The target is an LmbE family protein from Paraburkholderia: MESNQRLLVISPHLDDAVLSCGLLLAAHPGTVVCTVFTAPPAENITTDWDRAAGFADAFEAMRTRQAEDREALGLLSALPVHLLFRDAQYHASPGADELMTALSQIVAHAKPTRVLMPLGLFHSDHVMVANACLALMRRQPATRFIAYEDVPYRRMSGVVQERLCDLAKRGYAADAPHALDVPGTTQHERMKRAALDAYRSQLRAFGPEGQASLFSPERYWQLGRDESSRHPQSA

The starting binder is a nanobody, numbered sequentially along its chain, as is the target: QLQLVESGGGLVQAGGSLRLSCTASGSMYDVGWFRQGPGKEREFVAYIGPDGGLTYYADSVKGRFTISRDNAKNTLYLQMNSLKSEDTAVYYCAVSPGFNSPIVVWGKGTRVTVSS

Predicted complex (target, then binder):
């Protein structure tokens, strides 16, 4: 990577950046990883996901998951930023403008030359973050935006292709993934595995079948703008 | 493991309507409908988030199909109106069984045939 390249990775949840970009992160120490959905609910509750992860309640869950994220990113020499929005299980999701404004502030601070964003596959939180990043992209003409394929969902038949078609109809071109396809070394693969293992609670919730699908090749799409058409953001 | 049962498929004339259902044996989070036409790859049709607020449709079905959910019954619906011969396919529901699960569970499918 060129000496003046600064990466910012936008992660929906506390684990997604490492799941989808862990080899990239291992290869680029000092990368800022901004995770959107890191806040507990206002009232302490218990959800099925938090219980499956081994937590008594949401306050324990989010405190512990934040610590796991700091450990995982520390193993990759990455710099965590937590935006403290609530994810969909807590029923207080942010508005699109609120999220885009917060991401704009992170860009202003980190001053990245490249932003890695989720492609926005299937999961409502992933789609919401991806759409906010697309809105941000239109306000940041000097910054390159790269979409990573969301590892949990990229293997669903037709989901990647449909999302790419939707982006094209919204005026966003996606070029074949090659600029960030630098093969990870065996050391980088071990570093990604070690970082994934730091998300102990999420691995527990995934179970053995879920864990078997987590280490797959990383895939990226260079995004550009197509001025021929635009569509309103989904709500 | 979460079990899914699709129903509501059948033979229908072009211009007609069908309503598909997908009932899950447990909680559903992110859910969608997909379809596979004769000799084609499986393709995305529609998506609805856990709270029902975020929906998304493939362009080929926008304005004709409506996805909805009833969380109390663990059931997902697809209302298909103004059906075309191109809509002939096996329709599958796809369900995320846990909020952040990396696994998506697929139904067995229900066949829709649109005749002219």

The site centers on a pocket lined by target H13, W49, D87, A88, Q89 and H123, which receives binder F99 and N100. Beside it, target F122 and S124 meet binder D30 and Y47, while target F206, G210 and L214 support binder P102. The nanobody's framework lies along the target stretch from M156 to K169. All structures here are modeled, so every effect on binding is a prediction and not a measurement. Each round alters the working design, the best variant so far.

The first round, F99Y+N100S, is predicted to weaken binding. In the starting design, binder F99 fills the pocket and N100 hydrogen-bonds to target H13. The variant cannot be placed reliably on the target, so the effects of the added hydroxyl and the shortened neighbor cannot be separated.

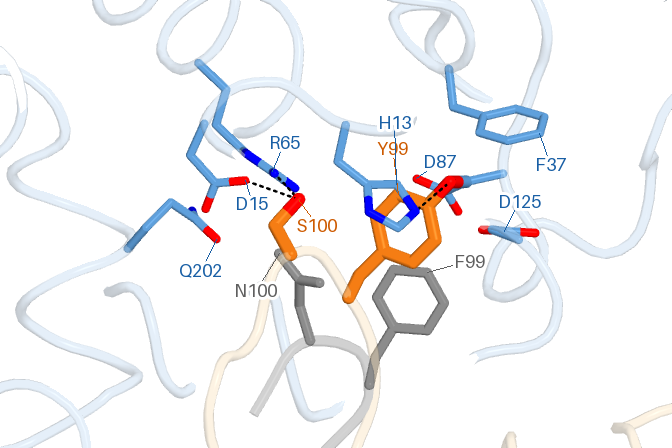
F99Y+N100S is shown with target H13, D87 and D125, with old side chains in gray, new ones in orange and target residues in blue. Only one of the repeated predictions is pictured each time, with dashes for its possible hydrogen bonds; the text goes by what most predictions agree on, which may be fewer bonds.

F99N alone is predicted to weaken binding greatly. It removes the ring that lies against target H13, W49 and H123, and no dependable binding arrangement emerges. A small polar amide probably cannot replace that broad aromatic surface.

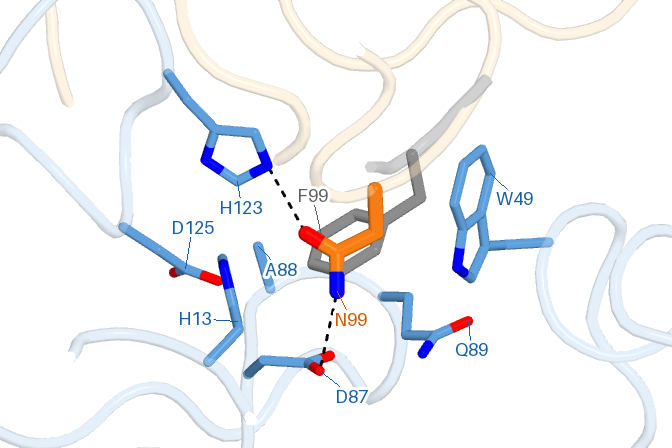
F99N is shown with target H13, W49, Q89 and H123.

G32A+L54Q leaves predicted binding about the same and is not retained. Binder position 32 only grazes target F122 as either residue. Glutamine at 54 trades leucine's packing against target S124 and V127 for glancing contact with S124 and M128, which suggests some tolerance here.

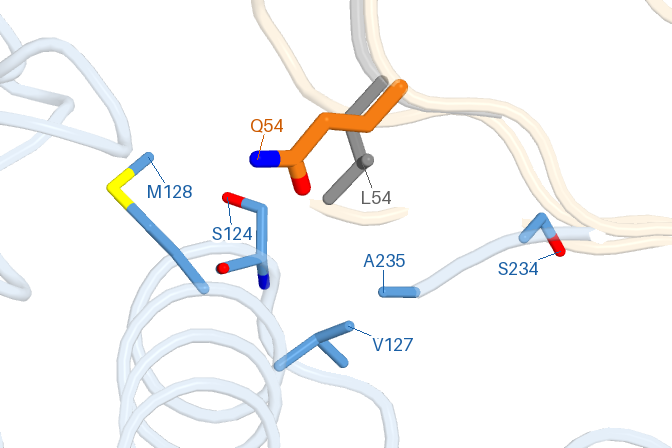
L54Q is shown with target S124, V127 and M128.

With L54H+N100Y, binding is predicted to weaken sharply. Rings replace both the leucine resting on target S124 and V127 and the asparagine bonded to target H13. Crowding is plausible, but the modeled complex is too uncertain to implicate either substitution.

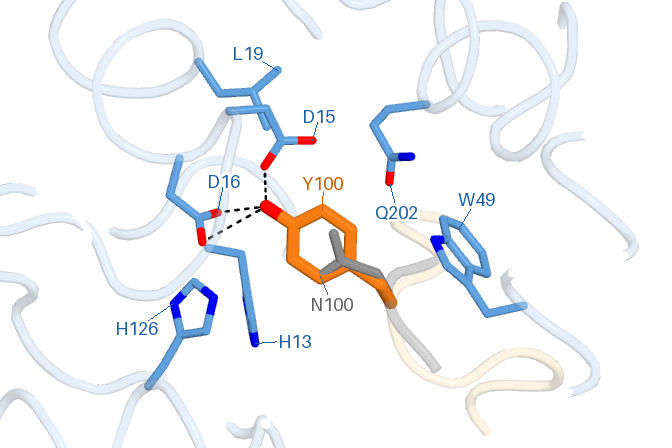
N100Y is shown with target H13, D15 and W49.

Y47N is predicted to strengthen binding and enters the working design. The binder's tyrosine packs against target F122 and S124 and hydrogen-bonds to their backbones, whereas asparagine keeps just the bond to F122. Lost contacts do not explain a gain, though the compact amide may reach that backbone with less strain.

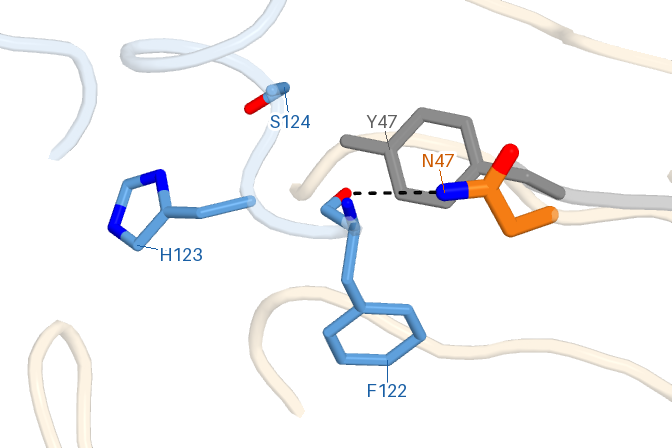
Y47N is shown with target F122, H123 and S124.

A94L+P102M is predicted to weaken binding. Leucine at binder position 94 builds packing against target F122 and M156, where alanine hardly reaches F122. Methionine at 102 touches the same target residues as proline: P152, F206, G210 and L214. The cost may lie in added bulk or in losing proline's rigidity, but the contacts do not settle it.

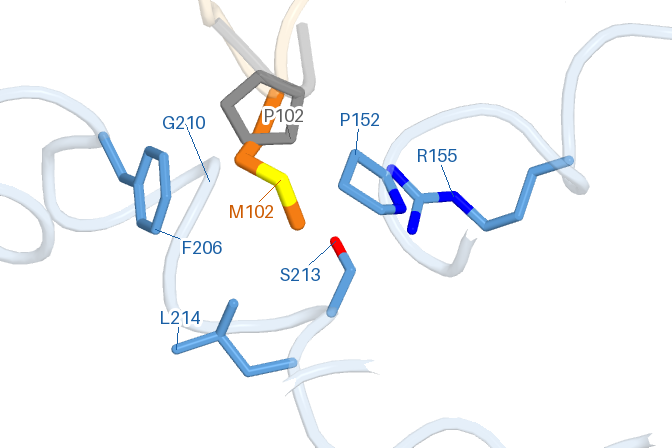
P102M is shown with target P152, F206, G210 and L214.

V31P+P97A is predicted to strengthen binding, and both substitutions are carried forward. Binder V31 only brushes target F122, and P97, P31 and A97 make no lasting contact. Elsewhere, binder Y56 gains packing against target D166 and the N100 backbone bonds to target Y153, while D30 loses its packing against target F122. Moving a proline from one loop to another may therefore act indirectly, through loop shape.

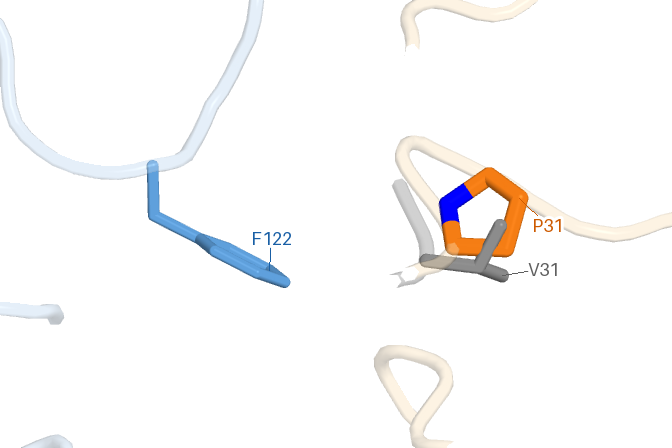
V31P is shown with target F122.

For N47W+I103S, the prediction is much weaker binding. Tryptophan loses the hydrogen bond to the backbone of target F122 and only skims the surface, while serine gives up most of isoleucine's contact with target E209 and G210. Binder D59 also stops packing against target K169. Separate regions loosen together, and either substitution could be responsible.

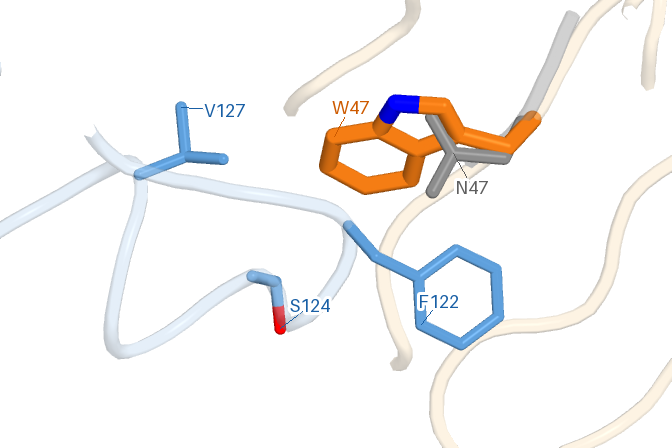
N47W is shown with target F122, S124 and V127.

P50R+F99Y is predicted to weaken binding. Tyrosine keeps the ring's pocket contacts and adds hydrogen bonds to target D125 and the backbones of A88 and Q89, while arginine loses proline's packing against A88. Binder N47 and L54 lose packing against target F122 and V127, respectively, and the N100 backbone releases target Y153. The new bonds may not repay these losses and the cost of stripping water from a hydroxyl.

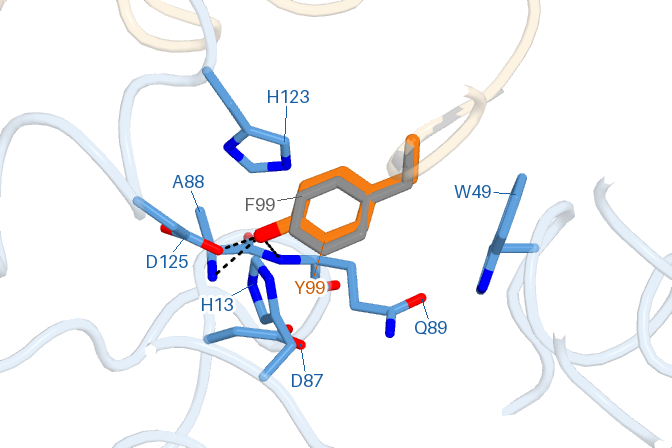
F99Y is shown with target A88, Q89, H123 and D125.

Restoring tyrosine with N47Y is predicted to weaken binding. The ring now rests against target F122 and V127 without asparagine's hydrogen bond to the F122 backbone. The preference for the smaller amide thus holds in a second sequence background.

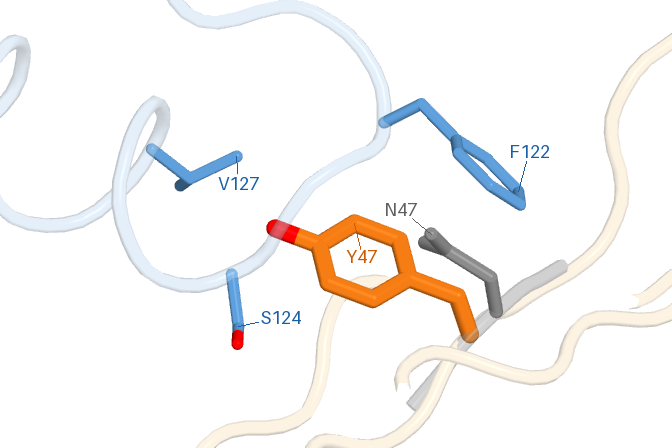
N47Y is shown with target F122, S124 and V127.

On its own, N100Y is predicted to weaken binding. Tyrosine keeps contact with target W49, adds packing against H13 and R65, and hydrogen-bonds to R65, D87 and Q89, but it gives up asparagine's bond to H123. That bond may matter more than its replacements, or the ring may be too large to share the pocket comfortably with binder F99.

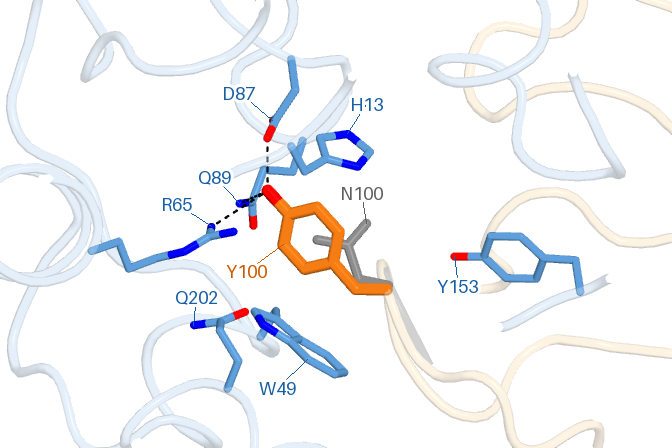
N100Y is shown with target W49, R65, D87 and Q89.

D30Y+L54N is predicted to weaken binding severely, leaving no trustworthy placement. In the working design, D30 hydrogen-bonds to both the side chain and the backbone of target S124, and L54 covers target S124 and V127. Since a polar residue at 54 is tolerated in an earlier pair, losing the aspartate is the likelier cause, although no variant isolates it.

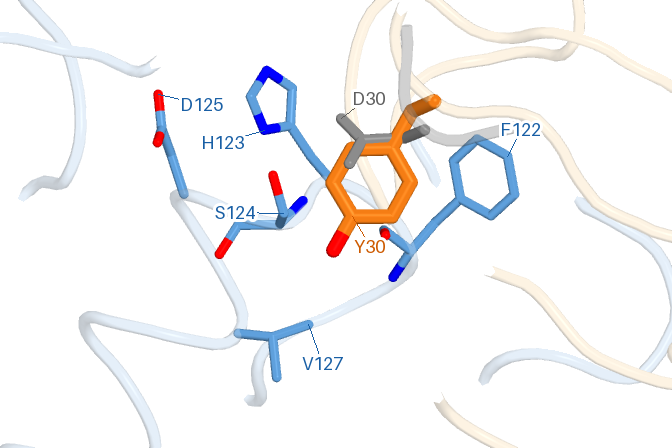
D30Y, laid onto the earlier design's pose, is shown with target F122, H123 and S124.

N100D makes little difference to predicted binding, so asparagine stays. Aspartate preserves contact with target W49 and the bond to H123, and its side chain also bonds to H13 and Y153. Its negative charge sits near target D15, however, and repulsion may cancel the benefit.

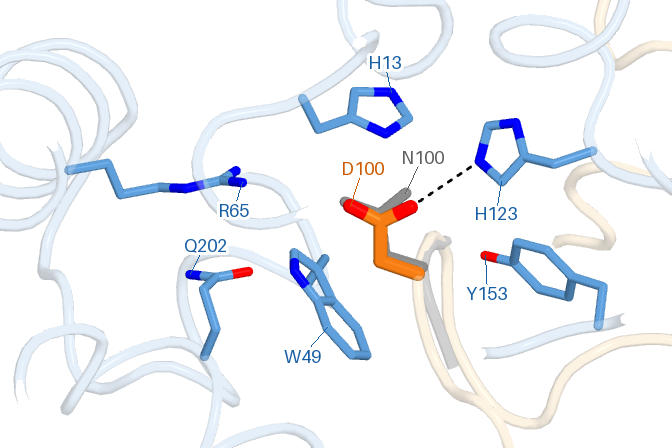
N100D is shown with target H13, W49, H123 and Y153.

P31V+I103A is predicted to strengthen binding and becomes the working design. The restored valine lightly touches target F122, which proline does not, and alanine keeps isoleucine's contact with target E209 but not G210. Binder D30 regains packing against F122, while binder F34 and R42 settle against target S157, with R42 losing its backbone hydrogen bond there. The interface may seat more comfortably, but neither substitution can take sole credit.

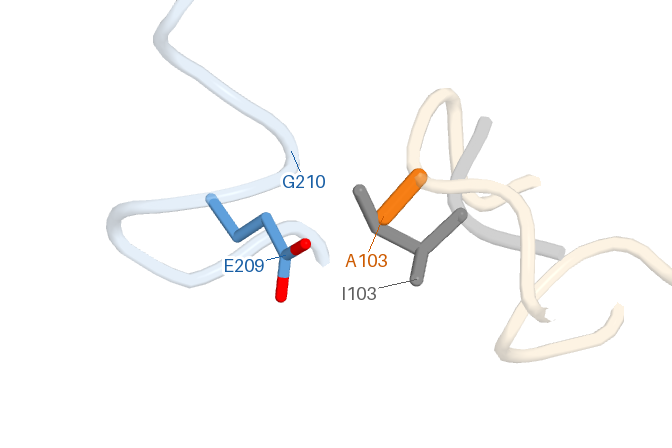
I103A is shown with target E209 and G210.

N47S+G98L is predicted to weaken binding markedly. Serine still touches target F122 but lacks asparagine's bond to its backbone. Leucine presses against target D48 and W49, where glycine makes only faint contact with W49. Binder F99 and N100 gain contact with target H13, yet the F99 backbone loses its bond to target H123, suggesting that the loop shifts within the pocket.

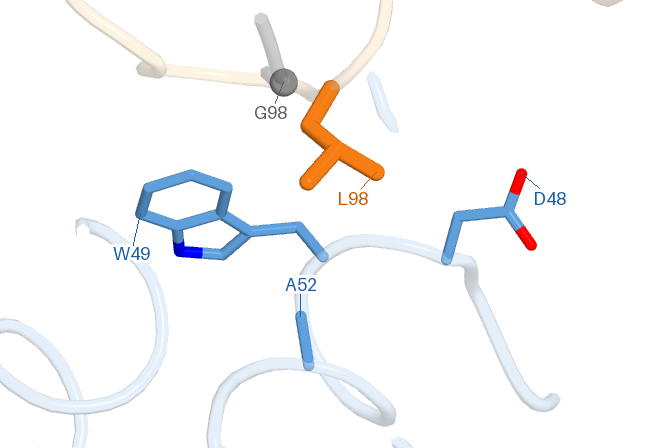
G98L is shown with target D48, W49 and A52.

The single substitution G49Q is predicted to weaken binding greatly. Glutamine packs against target S124, which glycine scarcely reaches, but binder L54 loses its hold on target S124 and V127, as does F34 on target S157. The new side chain appears to act as a wedge between closely fitted surfaces.

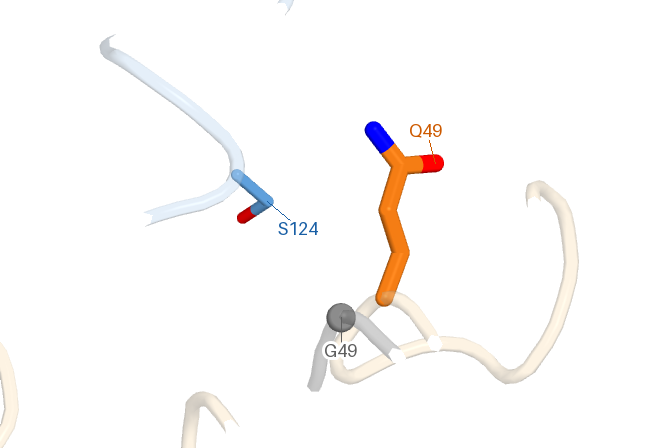
G49Q is shown with target S124.

With P102K, predicted binding weakens steeply, and the binder's position becomes uncertain. Proline sits on the nonpolar patch formed by target P152, F206, G210 and L214. Lysine probably both loosens the loop and brings a charge to a surface poorly suited to it.

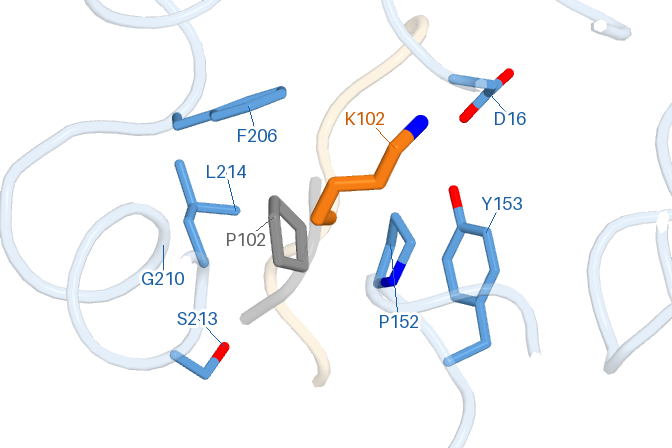
P102K, laid onto the earlier design's pose, is shown with target P152, F206 and L214.

The best design overall differs from the start by Y47N+P97A+I103A. Its interface is modeled with confidence, and it is predicted to bind far more strongly than the starting nanobody.

Its sequence is: QLQLVESGGGLVQAGGSLRLSCTASGSMYDVGWFRQGPGKEREFVANIGPDGGLTYYADSVKGRFTISRDNAKNTLYLQMNSLKSEDTAVYYCAVSAGFNSPAVVWGKGTRVTVSS

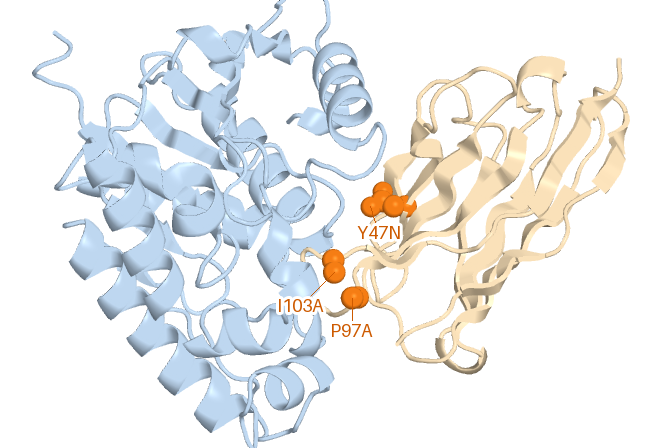
The final complex is shown with the target in pale blue, the binder in pale orange and the side chains that differ from the start as orange spheres.

Against this target, the predictions favor a binder loop with phenylalanine at 99 to fill the pocket, asparagine or aspartate at 100 to bond with target H123, and proline at 102 on the nonpolar patch. Alanines at 97 and 103 suit this loop, although each is tested only in a pair. Beside the pocket, the favored residues are short and polar: binder N47 for the backbone of target F122 and, less certainly, D30 for target S124. Binder L54 adds packing there, and the model draws further support from untested positions, with F34, F44, Y56 and V104 along target M156 to D166, and D59 in a salt bridge with target K169.

The predictions disfavor a small polar residue at binder position 99, tyrosine at 47 or 100, lysine at 102 and added bulk at G49, with similar caution at G98. Across this site, compact side chains that preserve the existing fit tend to fare better than larger ones that add contacts.